Engineer: An arginine on a helix of the target, a glutaredoxin family protein from Leuconostoc, faces this nanobody, with another arginine one turn away.

The target sequence is: MRMTQKLAVIYHVTGCLKCRITARILMNCGVQVETVNIENHPETLQKLKQMGYRSFPVIKMNDGTIWHGLSLKHLLTFFTDRYQTNKSKEK

The starting nanobody is: QVQLVESGGGLVQPGGSLRLSCAASGFTFSDYDMTWVRQAPGKGPEWIADIYKNGMTTRDDSTKGRFTISRDNAKNTLYLQMTSLKPEDTALYYCTAETLLHLILSGDADYRGPGTQVTVSS

Here is the predicted structure of the unmutated complex.
Amino acid sequence: MRMTQKLAVIYHVTGCLKCRITARILMNCGVQVETVNIENHPETLQKLKQMGYRSFPVIKMNDGTIWHGLSLKHLLTFFTDRYQTNKSKEK
Amino acid sequence: QVQLVESGGGLVQPGGSLRLSCAASGFTFSDYDMTWVRQAPGKGPEWIADIYKNGMTTRDDSTKGRFTISRDNAKNTLYLQMTSLKPEDTALYYCTAETLLHLILSGDADYRGPGTQVTVSS
Repeated sequence: MRMTQKLAVIYHVTGCLKCRITARILMNCGVQVETVNIENHPETLQKLKQMGYRSFPVIKMNDGTIWHGLSLKHLLTFFTDRYQTNKSKEK
Repeated sequence: QVQLVESGGGLVQPGGSLRLSCAASGFTFSDYDMTWVRQAPGKGPEWIADIYKNGMTTRDDSTKGRFTISRDNAKNTLYLQMTSLKPEDTALYYCTAETLLHLILSGDADYRGPGTQVTVSS
């Protein structure tokens, strides 16, 4: 039912494979992604560490959800949305 | 038999513009997510922009608003429109073709080209 455009900001560092995999999964599920290389933003890095996020990627969704790392738990929620849409089309 | 061949690089003054092309052959172009990557001497590769097979695009904050990625599936060609070029944009620019499965298994793109040099200098 919900049609709100999903947006993600992915905080990453140069060469982060998990960051690239996460971005590709989200984009292929229709989530708009913007990336921010944290190496140029030391104040933001410090804030993320203070919040307990100590590994990359750090993903911030427009609904307020935040996680870090390559997280299958979080990523599977986007497949649920796609499954319901695809099931309707299969009829 | 797979080829990716970049063109359009060269020497340009600061503030200038370039349009890079990446011509693809030997695979089904429309099935791949495509990426422009740049690498300057002494630095790691930077993923500049992606265009996905579903038409969506990303960009990184380092080139925000100055670079536009596009593709023409009928011509099997990927493009990068670069504007407001700066000396720090000097790098080898190359394109890659990726599938998610191969990226997970190998940590790398399925295919990549040899690149085209962009040099921004007075």

How do they meet?

Analyst: All structures and outcomes here are computed, and none has been measured. Numbering is sequential along each chain, with no antibody scheme. Those target arginines, Arg20 and Arg24, form salt bridges with binder Asp50 and Glu98. CDR3 covers target Leu17, Ile21 and Ile25, while CDR2 lies over target Met27 and the neighbouring strand.

Engineer: Is Y52F+M56Q+T57I something I'd regret ordering?

Analyst: No, predicted binding improves, making this the best design so far. In CDR2, Phe52 stays against target Met27 but loses the tyrosine's hydrogen bond and packing with Arg24. Gln56 only grazes target Val31 and Gln32, where methionine lay against Met27, Gly30 and Gln32. Ile57 loses a backbone hydrogen bond to target Gln32. Binder Pro45 now meets target Gly15, but contacts are mostly lost, so they don't explain the gain.

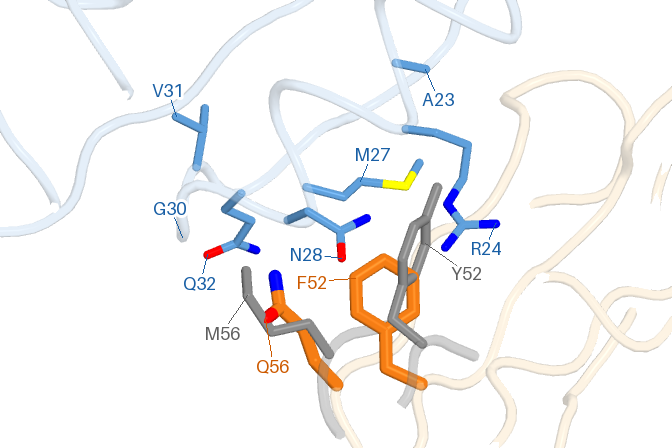
Y52F and M56Q near target Arg24, Met27 and Gln32, with old side chains gray, new ones orange and target residues blue. Here and below, any dashes link polar atoms that lie close in one sampled model; only those that persist from model to model count as bonds in the text.

Engineer: Building on that, characterise the effect of T58I+E98D.

Analyst: Unfavourable: predicted binding suffers, so neither mutation stays. Ile58 in CDR2 keeps threonine's contact with target Met27 and adds Ala23. Asp98 in CDR3 still pairs with both target arginines but no longer rests against Arg24. Aspartate's shorter reach may matter, though either mutation could be responsible.

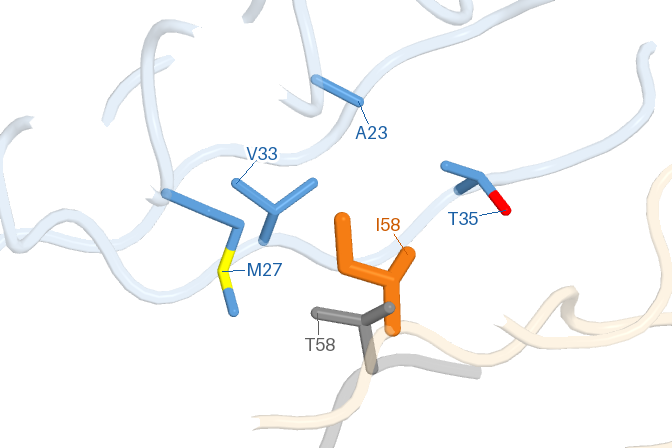
T58I beside target Ala23, Met27 and Val33.

Engineer: Give a verdict on D33N+L103W: tighter, looser, or the same?

Analyst: Much looser, by prediction, with no reliable placement of the binder. Asp33 in CDR1 forms a salt bridge with target Arg24 in the best design so far, which neutral asparagine cannot do. Leu103 in CDR3 fits against target Arg20, Ile21 and Arg24, where tryptophan may be too bulky.

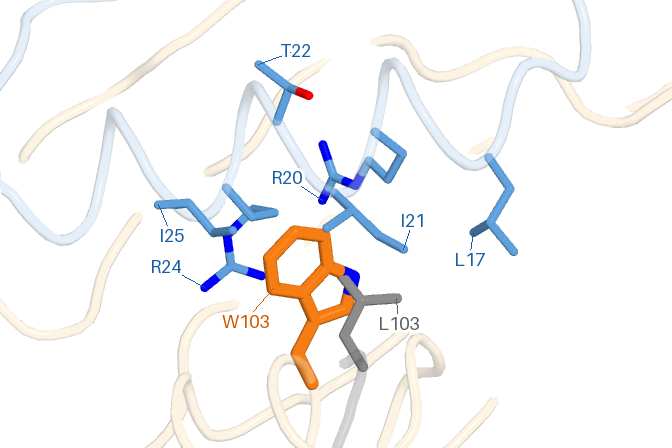
L103W laid onto the earlier pose, among target Arg20, Ile21 and Arg24.

Engineer: For my report, what is the expected effect of I104V+D108G?

Analyst: It is expected to enhance binding, and both CDR3 mutations carry forward. Ile104 lies against target Ile25, whereas the smaller valine meets Ile21 on the same hydrophobic face. Neither aspartate nor glycine at 108 has a lasting target contact. Fit or loop flexibility might improve, but the contacts don't settle it.

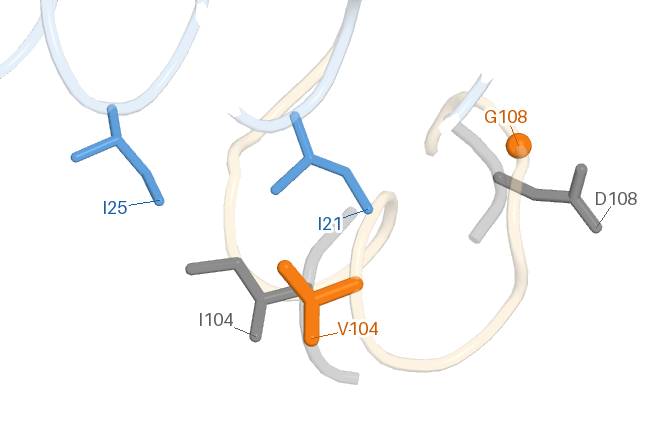
I104V and D108G with target Ile21 and Ile25.

Engineer: Would I regret ordering D33V+K53D+L103P?

Analyst: Probably; predicted binding gets far worse, and no credible complex emerges. Valine removes Asp33's charge from beside target Arg24. Proline replaces a leucine touching target Leu17, Arg20, Ile21 and Arg24, and may distort CDR3. Lys53 in CDR2 has no stable contact to lose.

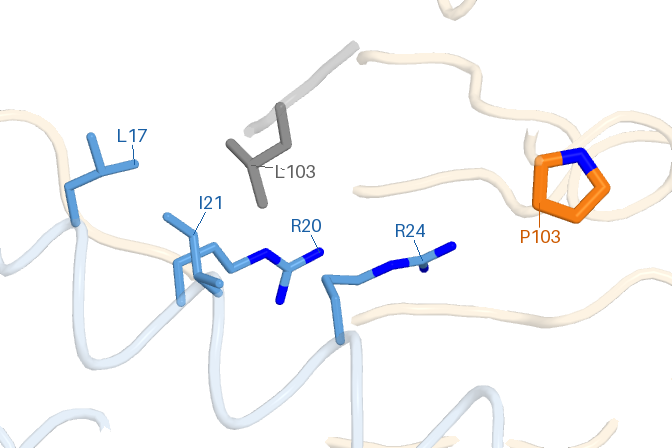
L103P superimposed on the earlier pose, near target Leu17, Arg20, Ile21 and Arg24.

Engineer: How would you characterise D33V+E98D+V104L?

Analyst: Strongly unfavourable in the prediction, which leaves the binding position uncertain. Of the binder acids facing target Arg24, Asp33 disappears and Glu98 shortens, while leucine adds bulk where Val104 meets target Ile21. Poorer charge pairing is a plausible cause.

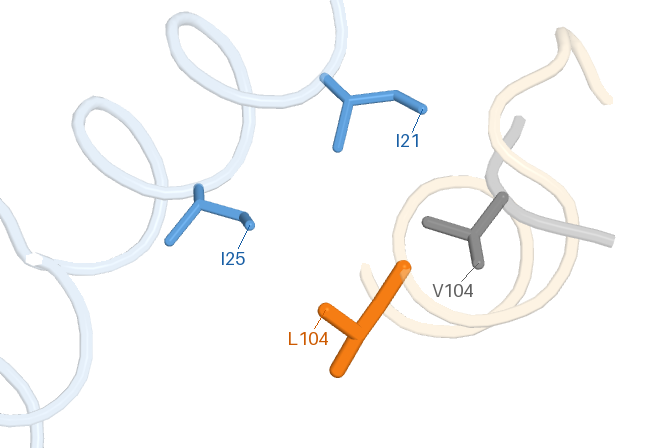
V104L placed on the earlier pose beside target Ile21 and Ile25.

Engineer: Tighter, looser or the same with D33N+F52W?

Analyst: Far looser, as modelled, with no dependable pose. Asparagine gives up the salt bridge to target Arg24, and tryptophan enlarges the ring lying on target Met27. Every design replacing binder Asp33 so far fares badly, suggesting its charge matters, though it never changes alone.

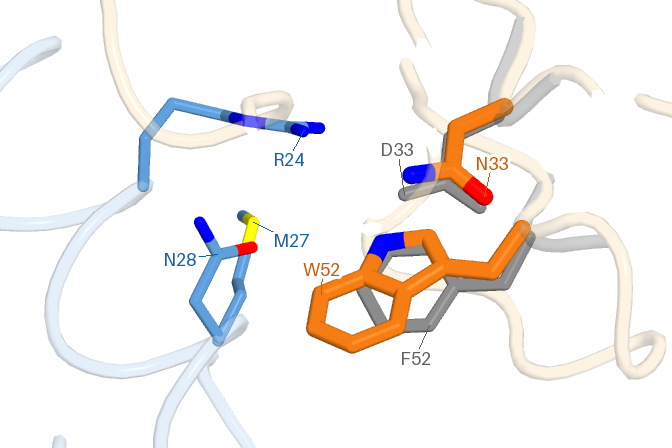
F52W and D33N overlaid on the earlier pose, with target Arg24, Met27 and Asn28.

Engineer: Briefly, what should I expect from T99S+H102R?

Analyst: Stronger predicted binding, so this becomes the best design so far. Thr99 only brushes target Arg24, and serine there has no persistent contact, nor does either residue at 102. Elsewhere, binder Asp50 regains its salt bridge to target Arg24, and the backbones of binder Ile57 and Arg59 hydrogen-bond to target Gln32 and Thr35, although binder Glu98 loses its packing against Arg24. These CDR3 mutations may act indirectly, by adjusting how the nanobody sits.

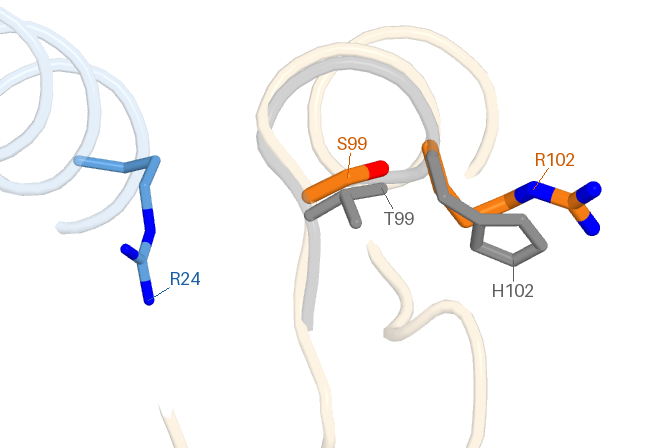
T99S and H102R with target Arg24.

Engineer: On that background, is T58L+E98R an order I'd regret?

Analyst: Probably; computed binding falls sharply, without a trustworthy pose. Glu98 pairs with target Arg20 and Arg24, so an arginine there likely turns attraction into repulsion. Leucine may also crowd the spot where binder Thr58 meets target Met27 and Val33.

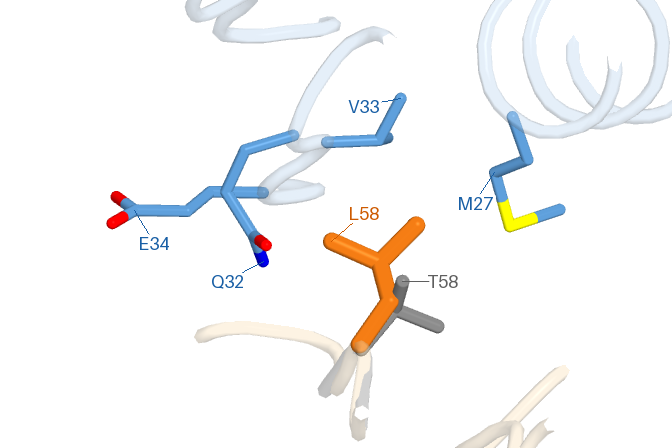
T58L laid onto the earlier pose, near target Met27 and Val33.

Engineer: Characterise E98D+R102G for me.

Analyst: Very unfavourable: predicted binding suffers and the complex is unresolved. Aspartate keeps Glu98's charge but may reach the target arginines less comfortably. Binder Arg102 has no regular target contact, yet glycine could loosen CDR3, so the blame can't be assigned.

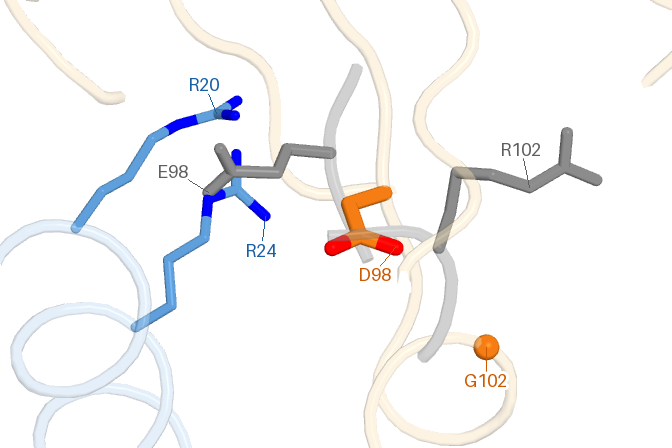
E98D and R102G with target Arg20 and Arg24.

Engineer: What's the verdict on T35R+D50S?

Analyst: Much looser in the prediction, with no convincing arrangement. Binder Thr35 in CDR1 hydrogen-bonds to target Arg20, and Asp50 in CDR2 pairs with both target arginines. Adding a long positive side chain while removing an acid probably spoils that charge match.

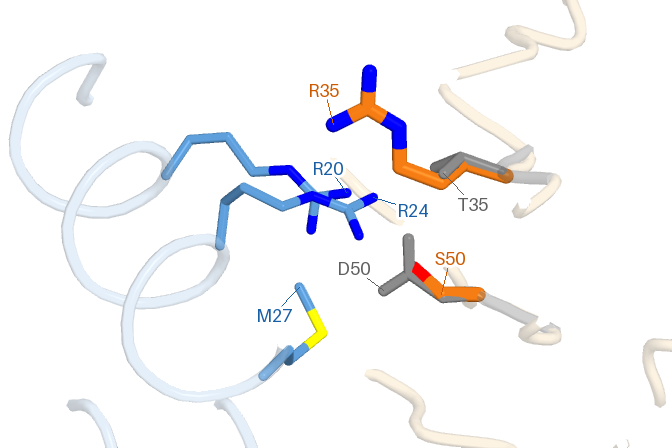
T35R and D50S set on the earlier pose, facing target Arg20, Arg24 and Met27.

Engineer: What expected effect should I report for D50Q+L103Y?

Analyst: It is expected to diminish binding greatly, and no firm pose results. Glutamine can hydrogen-bond but cannot replace Asp50's salt bridges to the target arginines. Tyrosine brings a larger ring with a polar tip where Leu103 nestles by target Leu17 and Ile21, and may fit poorly.

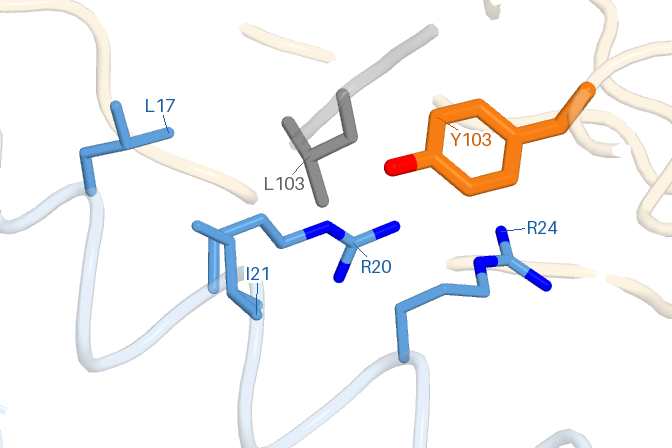
L103Y overlaid on the earlier pose, among target Leu17, Arg20, Ile21 and Arg24.

Engineer: Binding-wise, would I regret Q56S+E98D?

Analyst: Probably; modelled binding gets far worse. Ser56 grazes target Met27, where glutamine has no sustained contact, and Asp98 retains the salt bridges to both target arginines. However, binder Asp50 loses target Arg24, and the backbone bonds to target Gln32 and Thr35 vanish. Perhaps the shorter acid keeps its partners at the expense of other contacts.

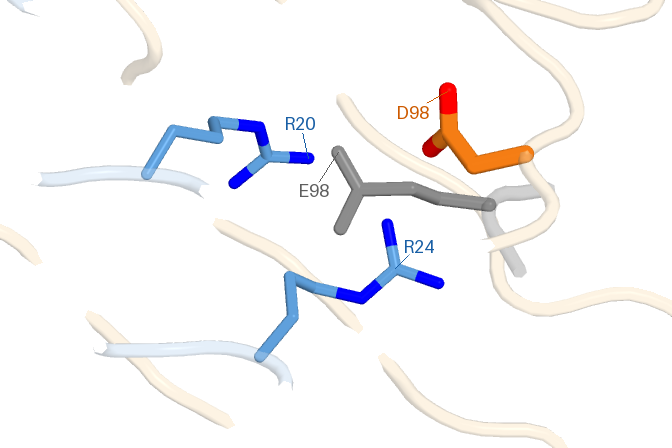
E98D facing target Arg20 and Arg24.

Engineer: Describe the effect of T58E+E98P on binding.

Analyst: Heavily unfavourable, as computed, with no reliable complex to inspect. Proline removes Glu98's pairing with the target arginines and constrains the backbone. Glutamate at 58 puts a charge where threonine meets nonpolar target Met27 and Val33. Either could be costly.

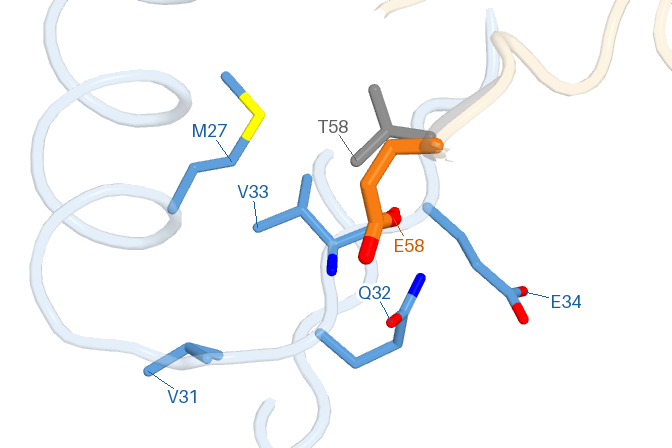
T58E placed on the earlier pose, by target Met27, Val33 and Glu34.

Engineer: Is T35Q+L100Y tighter, looser or the same?

Analyst: Predicted to be far looser, and its placement is uncertain. Glutamine lengthens the small binder residue that hydrogen-bonds to target Arg20. Tyrosine replaces Leu100 of CDR3, which rests on target Arg24 and Ile25. The acids all remain, so crowding is a reasonable guess.

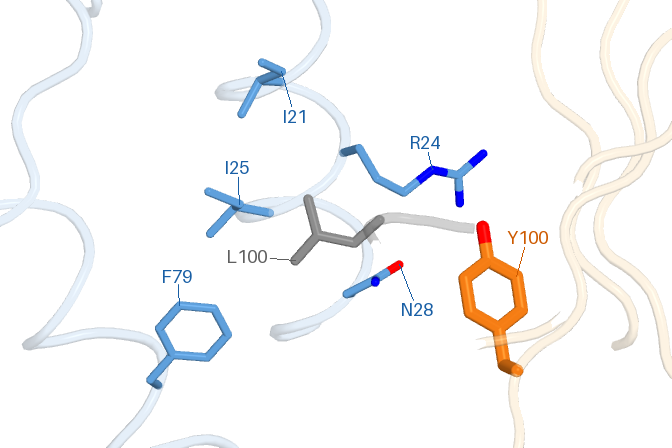
L100Y superimposed on the earlier pose, near target Arg24, Ile25 and Asn28.

Engineer: I need a short answer on F52M+E98T. What's expected?

Analyst: Binding is expected to weaken greatly, and the pose shifts. Met52 keeps phenylalanine's contact with target Met27 and adds Arg24. Thr98 offers only a hydrogen bond to target Arg24 in place of glutamate's salt bridges, and binder Asp33 loses its bridge too. The new contacts apparently don't compensate for the lost charge pairing.

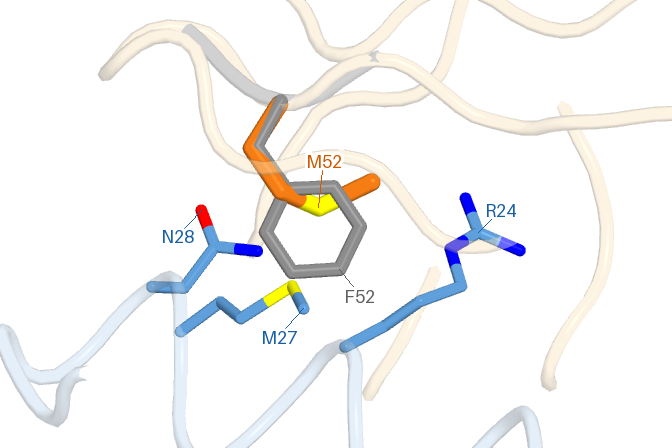
F52M with the old binder laid onto the new pose, beside target Arg24, Met27 and Asn28.

Engineer: Is R59Y+E98Q something I'd regret ordering?

Analyst: Probably; predicted binding drops steeply, leaving no clear pose. Glutamine has Glu98's length without its charge, which suggests that size alone won't satisfy the target arginines. Arg59 in CDR2 bonds to target Thr35 through its backbone, which tyrosine could in principle preserve, but it may contribute too.

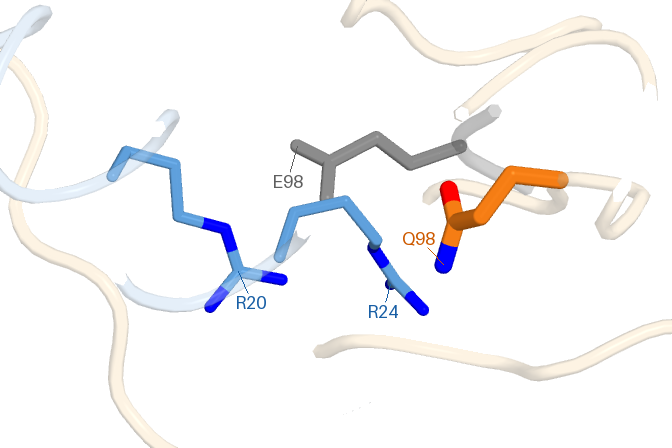
E98Q laid onto the earlier pose, facing target Arg20 and Arg24.

Engineer: Characterise the effect of T58V+V104L.

Analyst: Markedly unfavourable in the prediction, with no settled complex. Valine swaps Thr58's hydroxyl for a methyl beside target Met27 and Val33, and leucine enlarges Val104 against target Ile21. The earlier contacts don't explain so large a loss from such mild mutations.

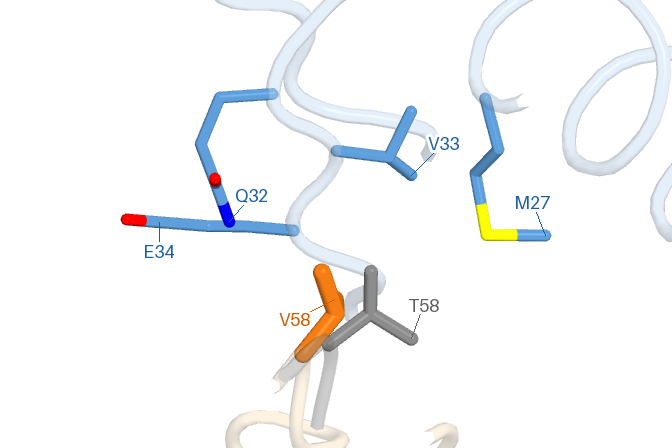
T58V set on the earlier pose, near target Met27 and Val33.

Engineer: Which design comes out best overall?

Analyst: The one carrying Y52F+M56Q+T57I+T99S+H102R+I104V+D108G. Its predicted binding is far better than the starting design's, with moderate confidence in the modelled interface.

Its sequence is: QVQLVESGGGLVQPGGSLRLSCAASGFTFSDYDMTWVRQAPGKGPEWIADIFKNGQITRDDSTKGRFTISRDNAKNTLYLQMTSLKPEDTALYYCTAESLLRLVLSGGADYRGPGTQVTVSS

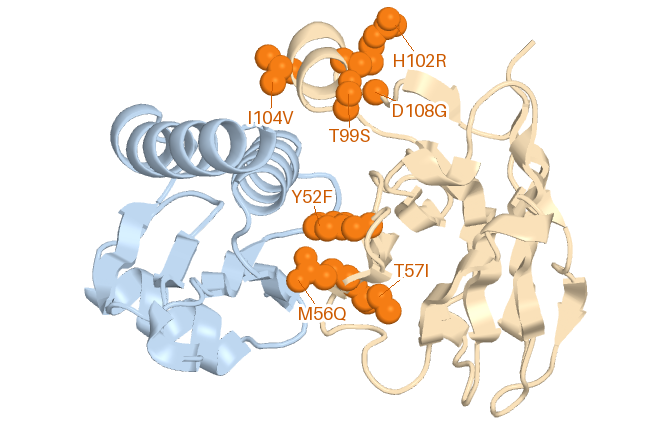
The whole final complex, with the target pale blue, the binder pale orange and side chains that differ from the start as orange spheres.

Engineer: So what does this target want from a binder?

Analyst: The predictions favour acids around target Arg20 and Arg24: binder Asp33, Asp50 and the longer Glu98, with small, polar Thr35 alongside. They favour modest aliphatic side chains, binder Leu100, Leu103 and Val104, over target Leu17, Ile21 and Ile25, and binder Phe52 and Thr58 against target Met27. The backbones of binder Ile57, Arg59 and Asp61 hold the target strand, while framework Asp60 and Asp61 hydrogen-bond to target His12 and His41 respectively.

No mutation appears alone, so these preferences are inferences. The predictions argue against neutralising or shortening the acids at the arginines, adding positive charge among them, replacing Thr58, or enlarging the hydrophobic residues of CDR3. They favour keeping that charged centre intact, with conservative or peripheral changes around it.